# Substitutions in a minibinder against a bacterial DUF3793 protein

The target is a bacterial protein of the DUF3793 family, or possibly one domain of it. Its binding site spans helices, strands and loops, with hydrophobic patches bordered by basic side chains.

Target sequence: MSTCCLNELLIRYSAPTLAGIKTGNLFAVTKRLDKNLKKSIAQFNFQANQKNIRLIPIKCQANRTLLYIYRPKFLEQDFRCKTCKYFLGNLGYPVEKASACLREYISRLSKSHEFLHEIGFFLGYPAEDVIGFIKRGPKEAKCNATWLVYSDVTRAQHTAKTYKTCSKIYYTNWQKGRSIESLTVPI

Starting binder, 68 residues with three helices: DDDFDDDFDDFDDDEEEEYLGFMDRQERRAVRRFYAGEEESEESEEYKESNRVKDEFMEEHIDKEIRQ

Modelled complex:
């Protein structure tokens, strides 16, 4: 039974979201790594639904799936940002409701052969950094704090360190036998 | 280096790839891996089934929330 492979990927690639300190994370699963992905996702979501966290597929190929894990309450809070709403509104997103924006992003992604950079708003990166990359490109970034920073360097470096430390702690606890359920912090 | 990185961190050679630079390195790698095998048939039954599953999760979680 291969249902445990998704749980390890969640620990490796989405610990800040599992810990409740980040809005969302993104990772990929191949059919080789998880042969019954629908069941694996449903099992995670069954325990996660009352904890303000969801795992959904957002783009699929025959042998691999791009997965998005997020905290709906954090996404809603992030989308109160006027800068975010203005930018996405100019792109035609239905900015009155964060879930509607997410639905629209996933719809556009399914129709596109290229990845869509507005995902950064749905992952909890600072709106100014997401916009900075989209409009100005990588050469104008102030630094690399695992993502390219256009705004507050000191805050970004602190946040990046916090995420890295969280991921290390989560993986250590996973190796010691902590369950995905116990590592999924309710919010 | 510890065991945290050894299975999925065999390459720090993505420093040149500046697209998606606002995302962290693991997320950029996930996107690159996903798109590296893009040339699959949209008519395959596996492709169609995966997208049916995606649509089911969309309705269960996102579309339902939008209506409320």
């Amino acid at each position: 039974m291969s249902t445990c492979c998704l749980n390890e990927l969640l620990i490796r690639y989405s610990a800040p979201t599992l810990a409740g300190i980040k809005t969302g994370n993104l990772f990929a699963v191949t059919k080789r790594l998880d042969k019954n992905l629908k069941k694996s996702i449903a099992q995670f979501n069954f325990q996660a639904n009352q904890k303000n966290i969801r795992l959904i597929p957002i783009k699929c190929q025959a042998n691999r799936t791009l997965l998005y894990i997020y905290r709906p309450k954090f996404l809603e809070q992030d989308f109160r940002c006027k800068t975010c709403k203005y930018f996405l509104g100019n792109l035609g997103y239905p900015v009155e409701k964060a879930s509607a924006c997410l639905r629209e992003y996933i719809s556009r992604l399914s129709k596109s052969h290229e990845f869509l950079h507005e995902i950064g708003f749905f992952l909890g990166y600072p709106a100014e950094d997401v916009i900075g990359f989209i409009k100005r490109g990588p050469k104008e970034a102030k630094c690399n704090a695992t993502w390219l920073v256009y705004s507050d360097v000191t805050r970004a470096q602190h946040t990046a360190k916090t995420y890295k430390t969280c991921s290390k702690i989560y993986y250590t606890n996973w190796q010691k036998g902590r369950s995905i359920e116990s590592l999924t912090v309710p919010i | 280096d510890d065991d945290f990185d050894d299975d999925f961190d065999d390459f720090d050679d993505d420093e040149e790839e500046e697209y998606l630079g606002f995302m962290d390195r693991q997320e950029r790698r996930a996107v690159r891996r996903f798109y590296a095998g893009e040339e699959e048939s949209e008519e395959s039954e596996e492709y169609k089934e995966s997208n049916r599953v995606k649509d089911e999760f969309m309705e269960e979680h996102i579309d339902k929330e939008i209506r409320q």

All structures and binding effects described here, however plausible, are computed predictions and have not been measured. Each step applies its substitutions to the running best and is compared with it.

## Step 1: E27Q + E46N + E65I

E27Q + E46N + E65I scores far below the starting design, which remains the running best. The replaced glutamates form salt bridges with target Lys22, Lys31 and Arg54, respectively, and binder Glu27 also hydrogen-bonds to target Asn25 and Tyr125. The variant cannot be placed reliably on the target. Lost charge pairing is a likely cause, although no single position can be blamed.

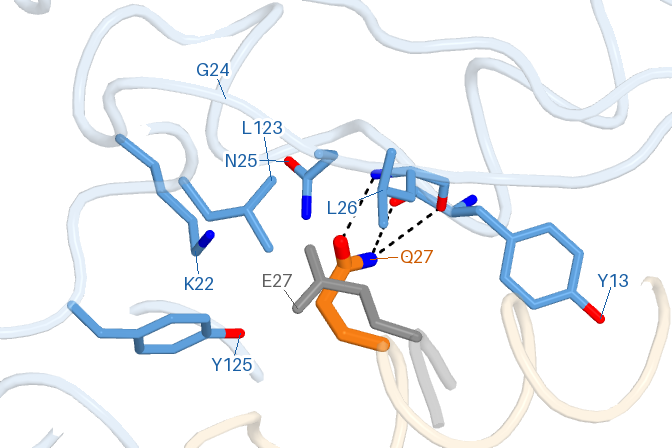
E27Q near target Lys22, Asn25 and Tyr125, with the old side chain gray, the new one orange and target residues blue. The close-ups each come from a single predicted structure, whose polar contacts are dashed; the discussion ignores those that don't recur across predictions.

## Step 2: E18G + E38S + Y47F + N51Q

With E18G + E38S + Y47F + N51Q, the binder scores below the running best, and the set is dropped. Binder Phe47 keeps the tyrosine's contact with target Gln61 and adds Ala62, while binder positions 38 and 51 stay peripheral. Glycine at 18 gives up most of the packing against target Pro138 and may also loosen the first helix.

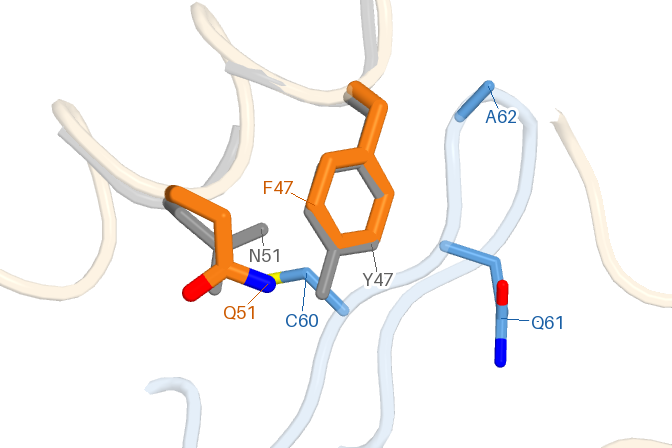
Y47F and N51Q beside target Cys60, Gln61 and Ala62.

## Step 3: G37L + V53W

G37L + V53W scores above the running best and replaces it. Binder Leu37 retains the backbone hydrogen bond to target Arg64 and now lays a side chain against it. Where binder Val53 meets only target Lys38, tryptophan also covers Ile41, Pro57 and Cys60. The salt bridge to target Lys38 passes from binder Glu56 to Glu49. Greater nonpolar burial, at either position or both, probably explains the gain.

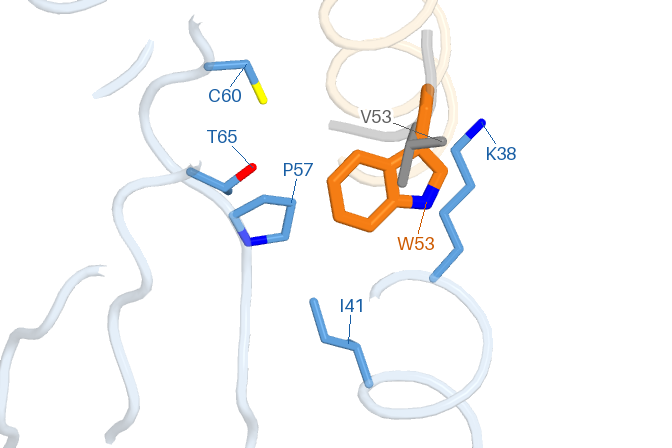
V53W with target Lys38, Ile41, Pro57 and Cys60.

## Step 4: Y19R + F34V

The pair Y19R + F34V scores below the running best and is not kept. Binder Phe34 lies across the target's strand and loop segment from Lys59 to Leu66. Valine reaches less of it, and the backbone hydrogen bonds from binder positions 34 and 37 to target Arg64 disappear. Binder Arg19 keeps its backbone bond to target His117 but loses the tyrosine's packing. The loss of either ring could be responsible.

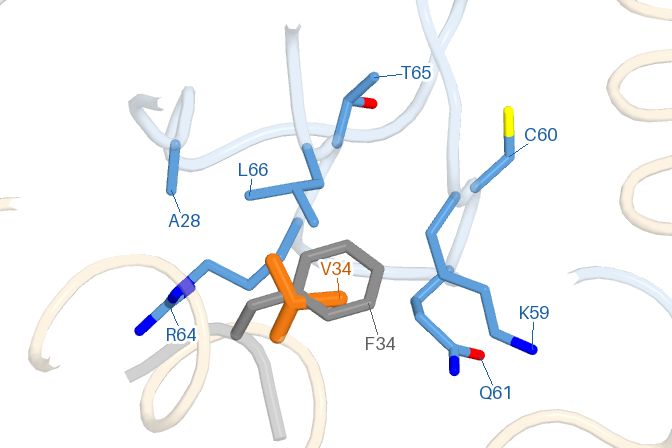
F34V against target Lys59, Gln61, Arg64 and Leu66.

## Step 5: A30L + E49K + S50L

A30L + E49K + S50L scores below the running best, which stands. The leucines add contacts, position 30 with target Tyr13 and position 50 with target Ala62. Binder Lys49, however, loses the glutamate's salt bridge to target Lys38. The charge reversal may outweigh the added packing, or the leucines may be too bulky for these sites.

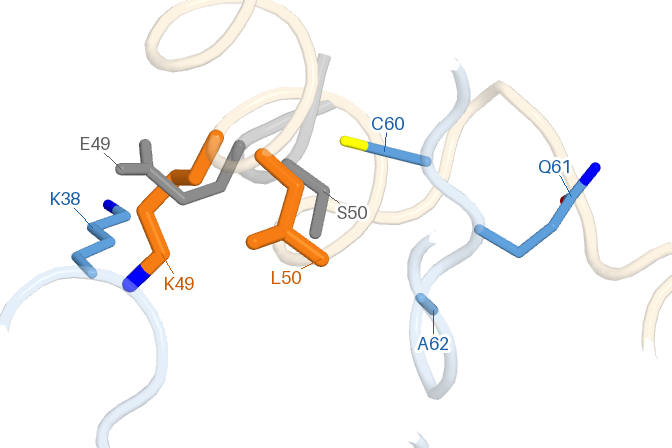
S50L and E49K with target Lys38, Cys60 and Ala62.

## Step 6: Q26D + E38P + I62L

Q26D + E38P + I62L scores above the running best, and all three are carried forward. Binder Asp26 rests on target Tyr13, as the glutamine does. Binder Pro38 gains a backbone hydrogen bond to target Arg64, perhaps because proline restrains the loop in a suitable shape. Binder Leu62 stays on target Arg103 and trades Arg54 and Ile56 for Leu102. The individual contributions are not separated.

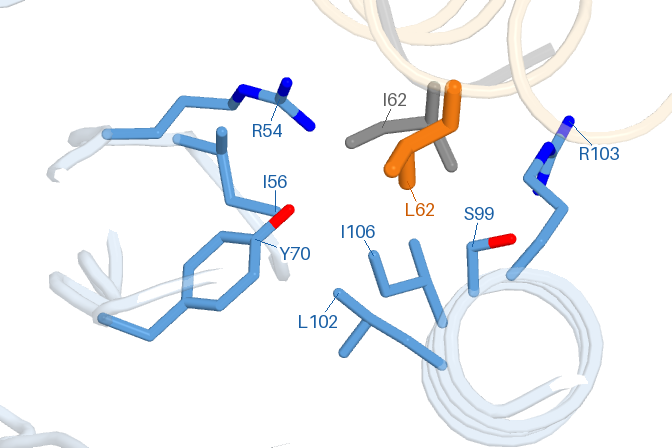
I62L among target Arg54, Ile56, Leu102 and Arg103.

## Step 7: F22L + W53D

The F22L + W53D variant scores far below the running best and is discarded. Binder Phe22 sits among target His117, Ile119, Gly120 and Phe133, and binder Trp53 covers the patch around target Ile41 and Pro57. No dependable binding geometry emerges for the variant. Shrinking one aromatic anchor and turning the other into a small acid plausibly weakens two distant parts of the predicted interface at once.

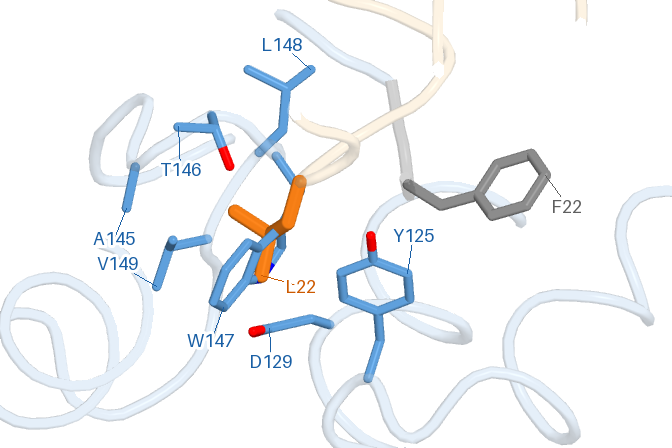
F22L, with the variant laid onto the earlier design's pose, near target Tyr125, Trp147 and Leu148.

## Step 8: E18K + M58L

E18K + M58L scores above the running best and takes its place. Binder position 18 only grazes target Phe133 and Pro138, before and after. Binder Leu58 keeps the methionine's packing with target Arg103 and Ile106 but loses Ile56, and binder Phe4 picks up target Leu33. These small shifts do not clearly explain the improvement.

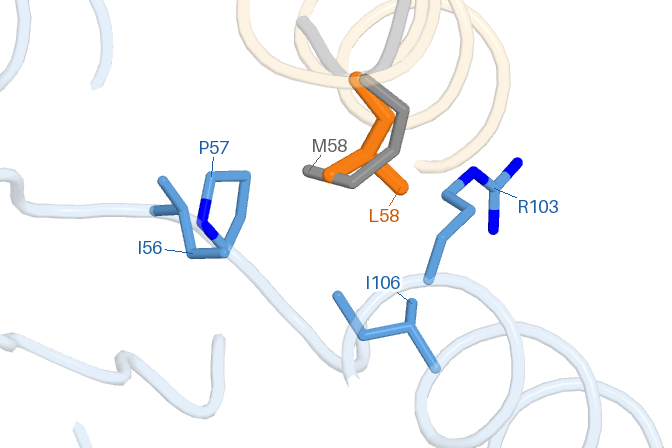
M58L beside target Ile56, Arg103 and Ile106.

## Step 9: Y35E + K54I

Combining Y35E + K54I gives a design that scores far below the running best, so it is set aside. Binder Tyr35 lies against target Glu114 and Phe115. Glutamate exchanges that packing for a hydrogen bond to the Phe115 backbone and brings a like charge near Glu114. Binder Ile54 stays on target Pro57 and Cys60 but lacks the lysine's hydrogen bond to Ser110. The backbone bonds from binder Phe34 and Leu37 to target Arg64 are also lost. This step alone cannot apportion the damage.

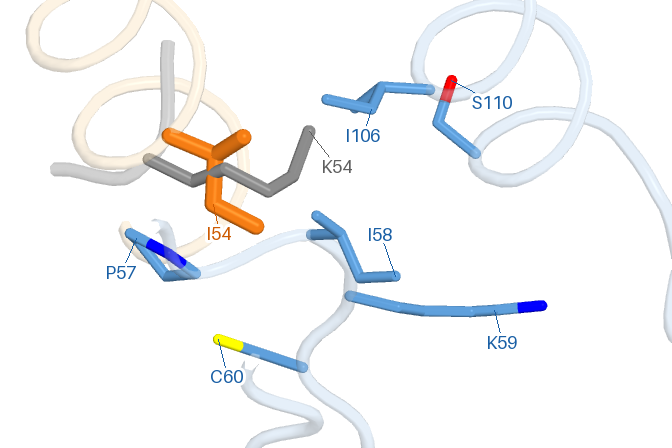
K54I with target Pro57, Lys59, Cys60 and Ser110.

## Step 10: F34L + E46Q

F34L + E46Q scores below the running best and is not adopted. Binder Leu34 misses target Ala28 and Thr65, both of which the phenylalanine reaches, and binder positions 34, 37 and 38 lose their backbone bonds to target Arg64. Binder position 46 shifts from target Ala62 to Arg32. The resemblance to step 4 suggests that the ring at 34 helps seat the following loop in a way that aliphatic side chains do not.

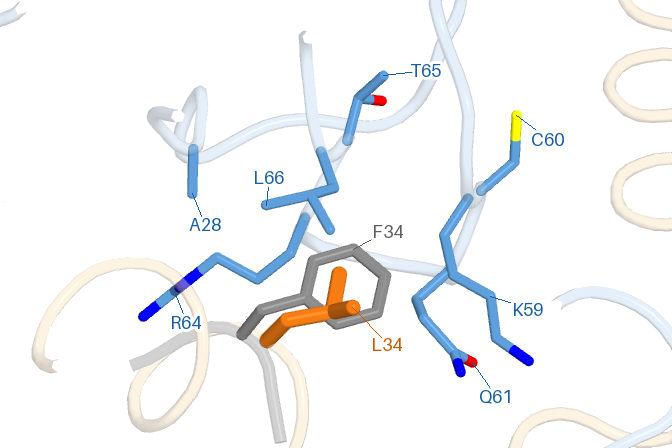
F34L against target Ala28, Lys59, Arg64 and Thr65.

## Step 11: E17V + M23L + K54I + H61Y

E17V + M23L + K54I + H61Y scores above the running best and is carried forward whole. Binder Tyr61 keeps the backbone bond to target Arg54, adds a hydrogen bond to Asn45 and packs against both. Binder Ile54 meets target Leu33, Pro57, Lys59 and Cys60, a largely nonpolar surface suited to isoleucine. Meanwhile, binder Val17 loses a hydrogen bond to target Asn144, and binder Leu23 sits more loosely than the methionine.

The third helix is thus the likelier source of the gain, though no substitution is isolated. Since K54I is tolerated here, Y35E becomes the stronger suspect in step 9.

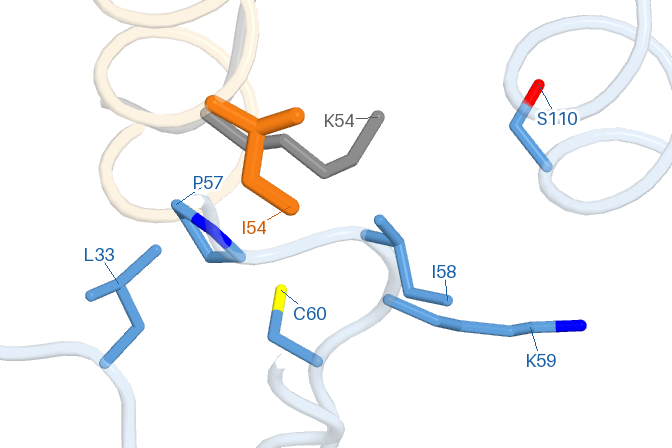
K54I among target Leu33, Pro57, Lys59 and Cys60.

## Step 12: R28E + R33Y

After R28E + R33Y, the design scores far below the running best, which is retained. Binder Arg28 donates a hydrogen bond to the backbone of target Thr146, whereas glutamate cannot and finds no lasting partner. The bond from binder Asp24 to target Tyr125 goes too. Binder Tyr33 adds packing with target Thr30 and Arg64, so the contacts point more toward position 28 as the cause.

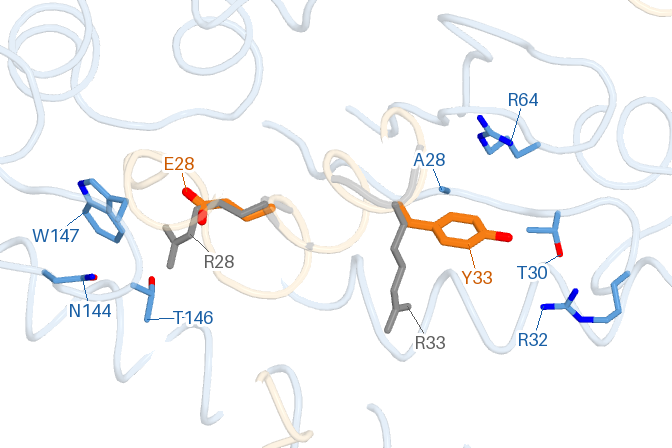
R33Y and R28E with target Thr30, Arg64 and Thr146.

## Step 13: R28T + F57G

R28T + F57G scores far below the running best and is rejected. Binder Thr28 loses the bond to target Thr146, presumably because it is too short. Glycine at binder position 57 removes the ring that covers target Lys38, Ile41 and Pro57, and it is also a poor helix former. Either substitution could account for much of the drop.

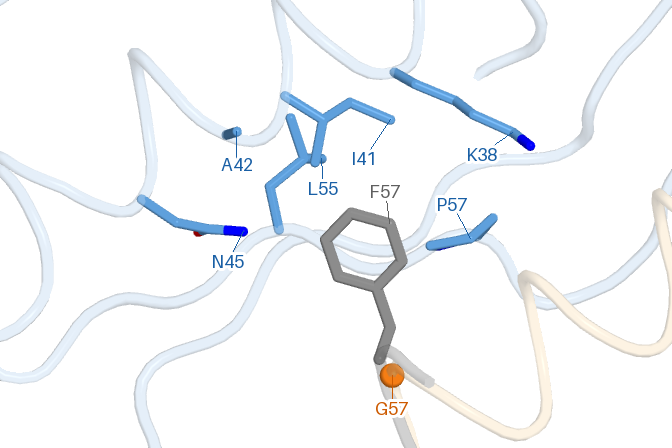
F57G beside target Lys38, Ile41 and Pro57.

## Step 14: E40K + S50D + L62Q + I66L

The set E40K + S50D + L62Q + I66L scores far below the running best and is dropped. Binder Lys40 forfeits the glutamate's salt bridge to target Arg32 and its hydrogen bonds with Gln61 and Ala62, although binder Asp50 now pairs with that arginine. Binder Gln62 and Leu66 largely withdraw from the target surface between Lys97 and Arg103. The new salt bridge apparently cannot offset the loosening of both the loop and the helix end.

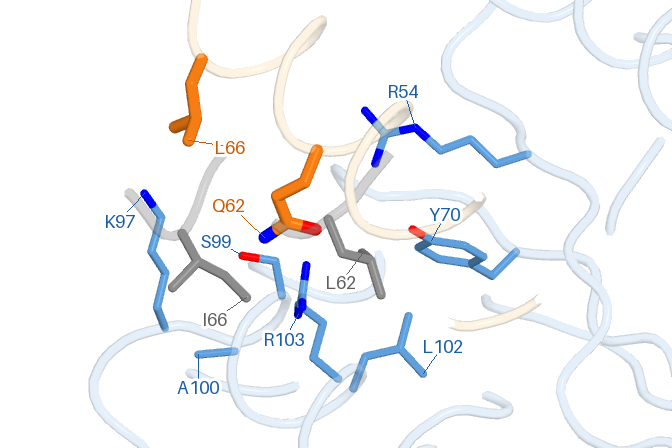
L62Q and I66L near target Lys97, Ser99, Leu102 and Arg103.

## Step 15: E27I + F34E + L62Q

E27I + F34E + L62Q scores far below the running best, leaving it unchanged. The variant's placement is too uncertain for contacts to be assigned. Isoleucine cannot reproduce the hydrogen bonds from binder Glu27 to target Asn25 and Tyr125, while binder positions 34 and 62 exchange nonpolar packing groups for polar ones. Each substitution appears mismatched to its site.

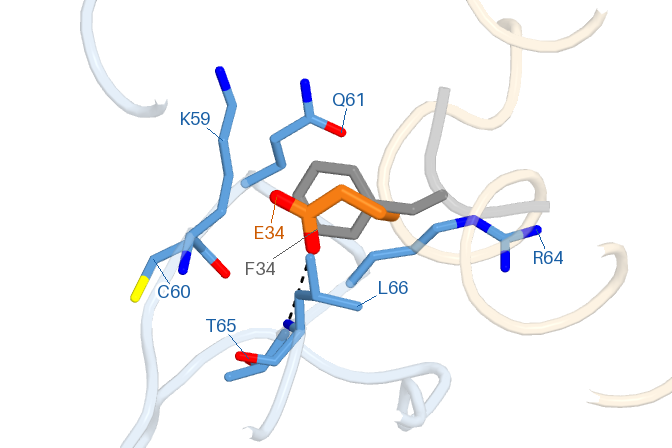
F34E with target Lys59, Gln61, Arg64 and Leu66.

## The resulting design

The overall best is the design from step 11, which scores far above the start and has a confidently predicted interface. It carries E17V + E18K + M23L + Q26D + G37L + E38P + V53W + K54I + M58L + H61Y + I62L.

Final sequence: DDDFDDDFDDFDDDEEVKYLGFLDRDERRAVRRFYALPEESEESEEYKESNRWIDEFLEEYLDKEIRQ

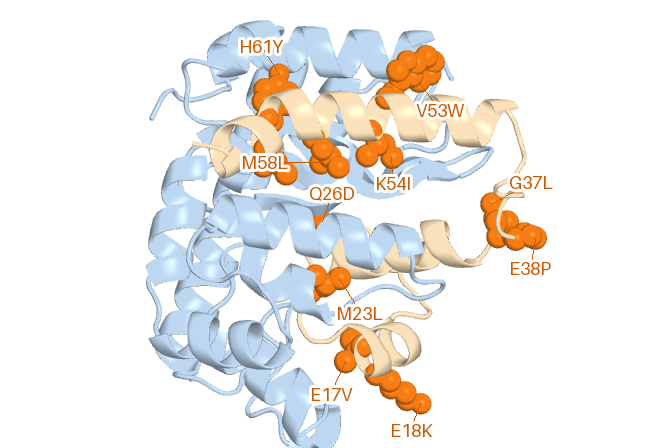
The whole final complex, with the target pale blue, the binder pale orange and side chains that differ from the start as orange spheres.

## What the target wants from a binder

Because substitutions are always made in groups, preferences at single positions remain inferences. The predictions favor aromatic anchors spread along the binder: Phe22 by target Ile119 and Phe133, Phe34 across target Lys59 to Leu66, and Tyr35 on target Phe115. On the binder's third helix they favor a broad hydrophobic face of Trp53, Ile54, Phe57, Leu58, Tyr61, Leu62 and Ile66. In the final complex, that face runs from target Leu33 and Lys38, where the tryptophan settles, to Ser99 and Arg103.

The favored polar groups have specific partners: binder Glu27 for target Asn25 and Tyr125, binder Arg28 for the backbone of target Thr146, and acids at binder positions 40, 56, 63 and 65 for target Arg32, Lys38, Arg103 and Arg54. The preferred binder loop, with Leu37 and Pro38, presents its backbone to target Arg64.

The predictions disfavor shrinking the aromatic anchors, putting polar residues or glycine on the hydrophobic face, and removing or reversing partnered charges. New contacts elsewhere do not make up for such losses in the variants examined.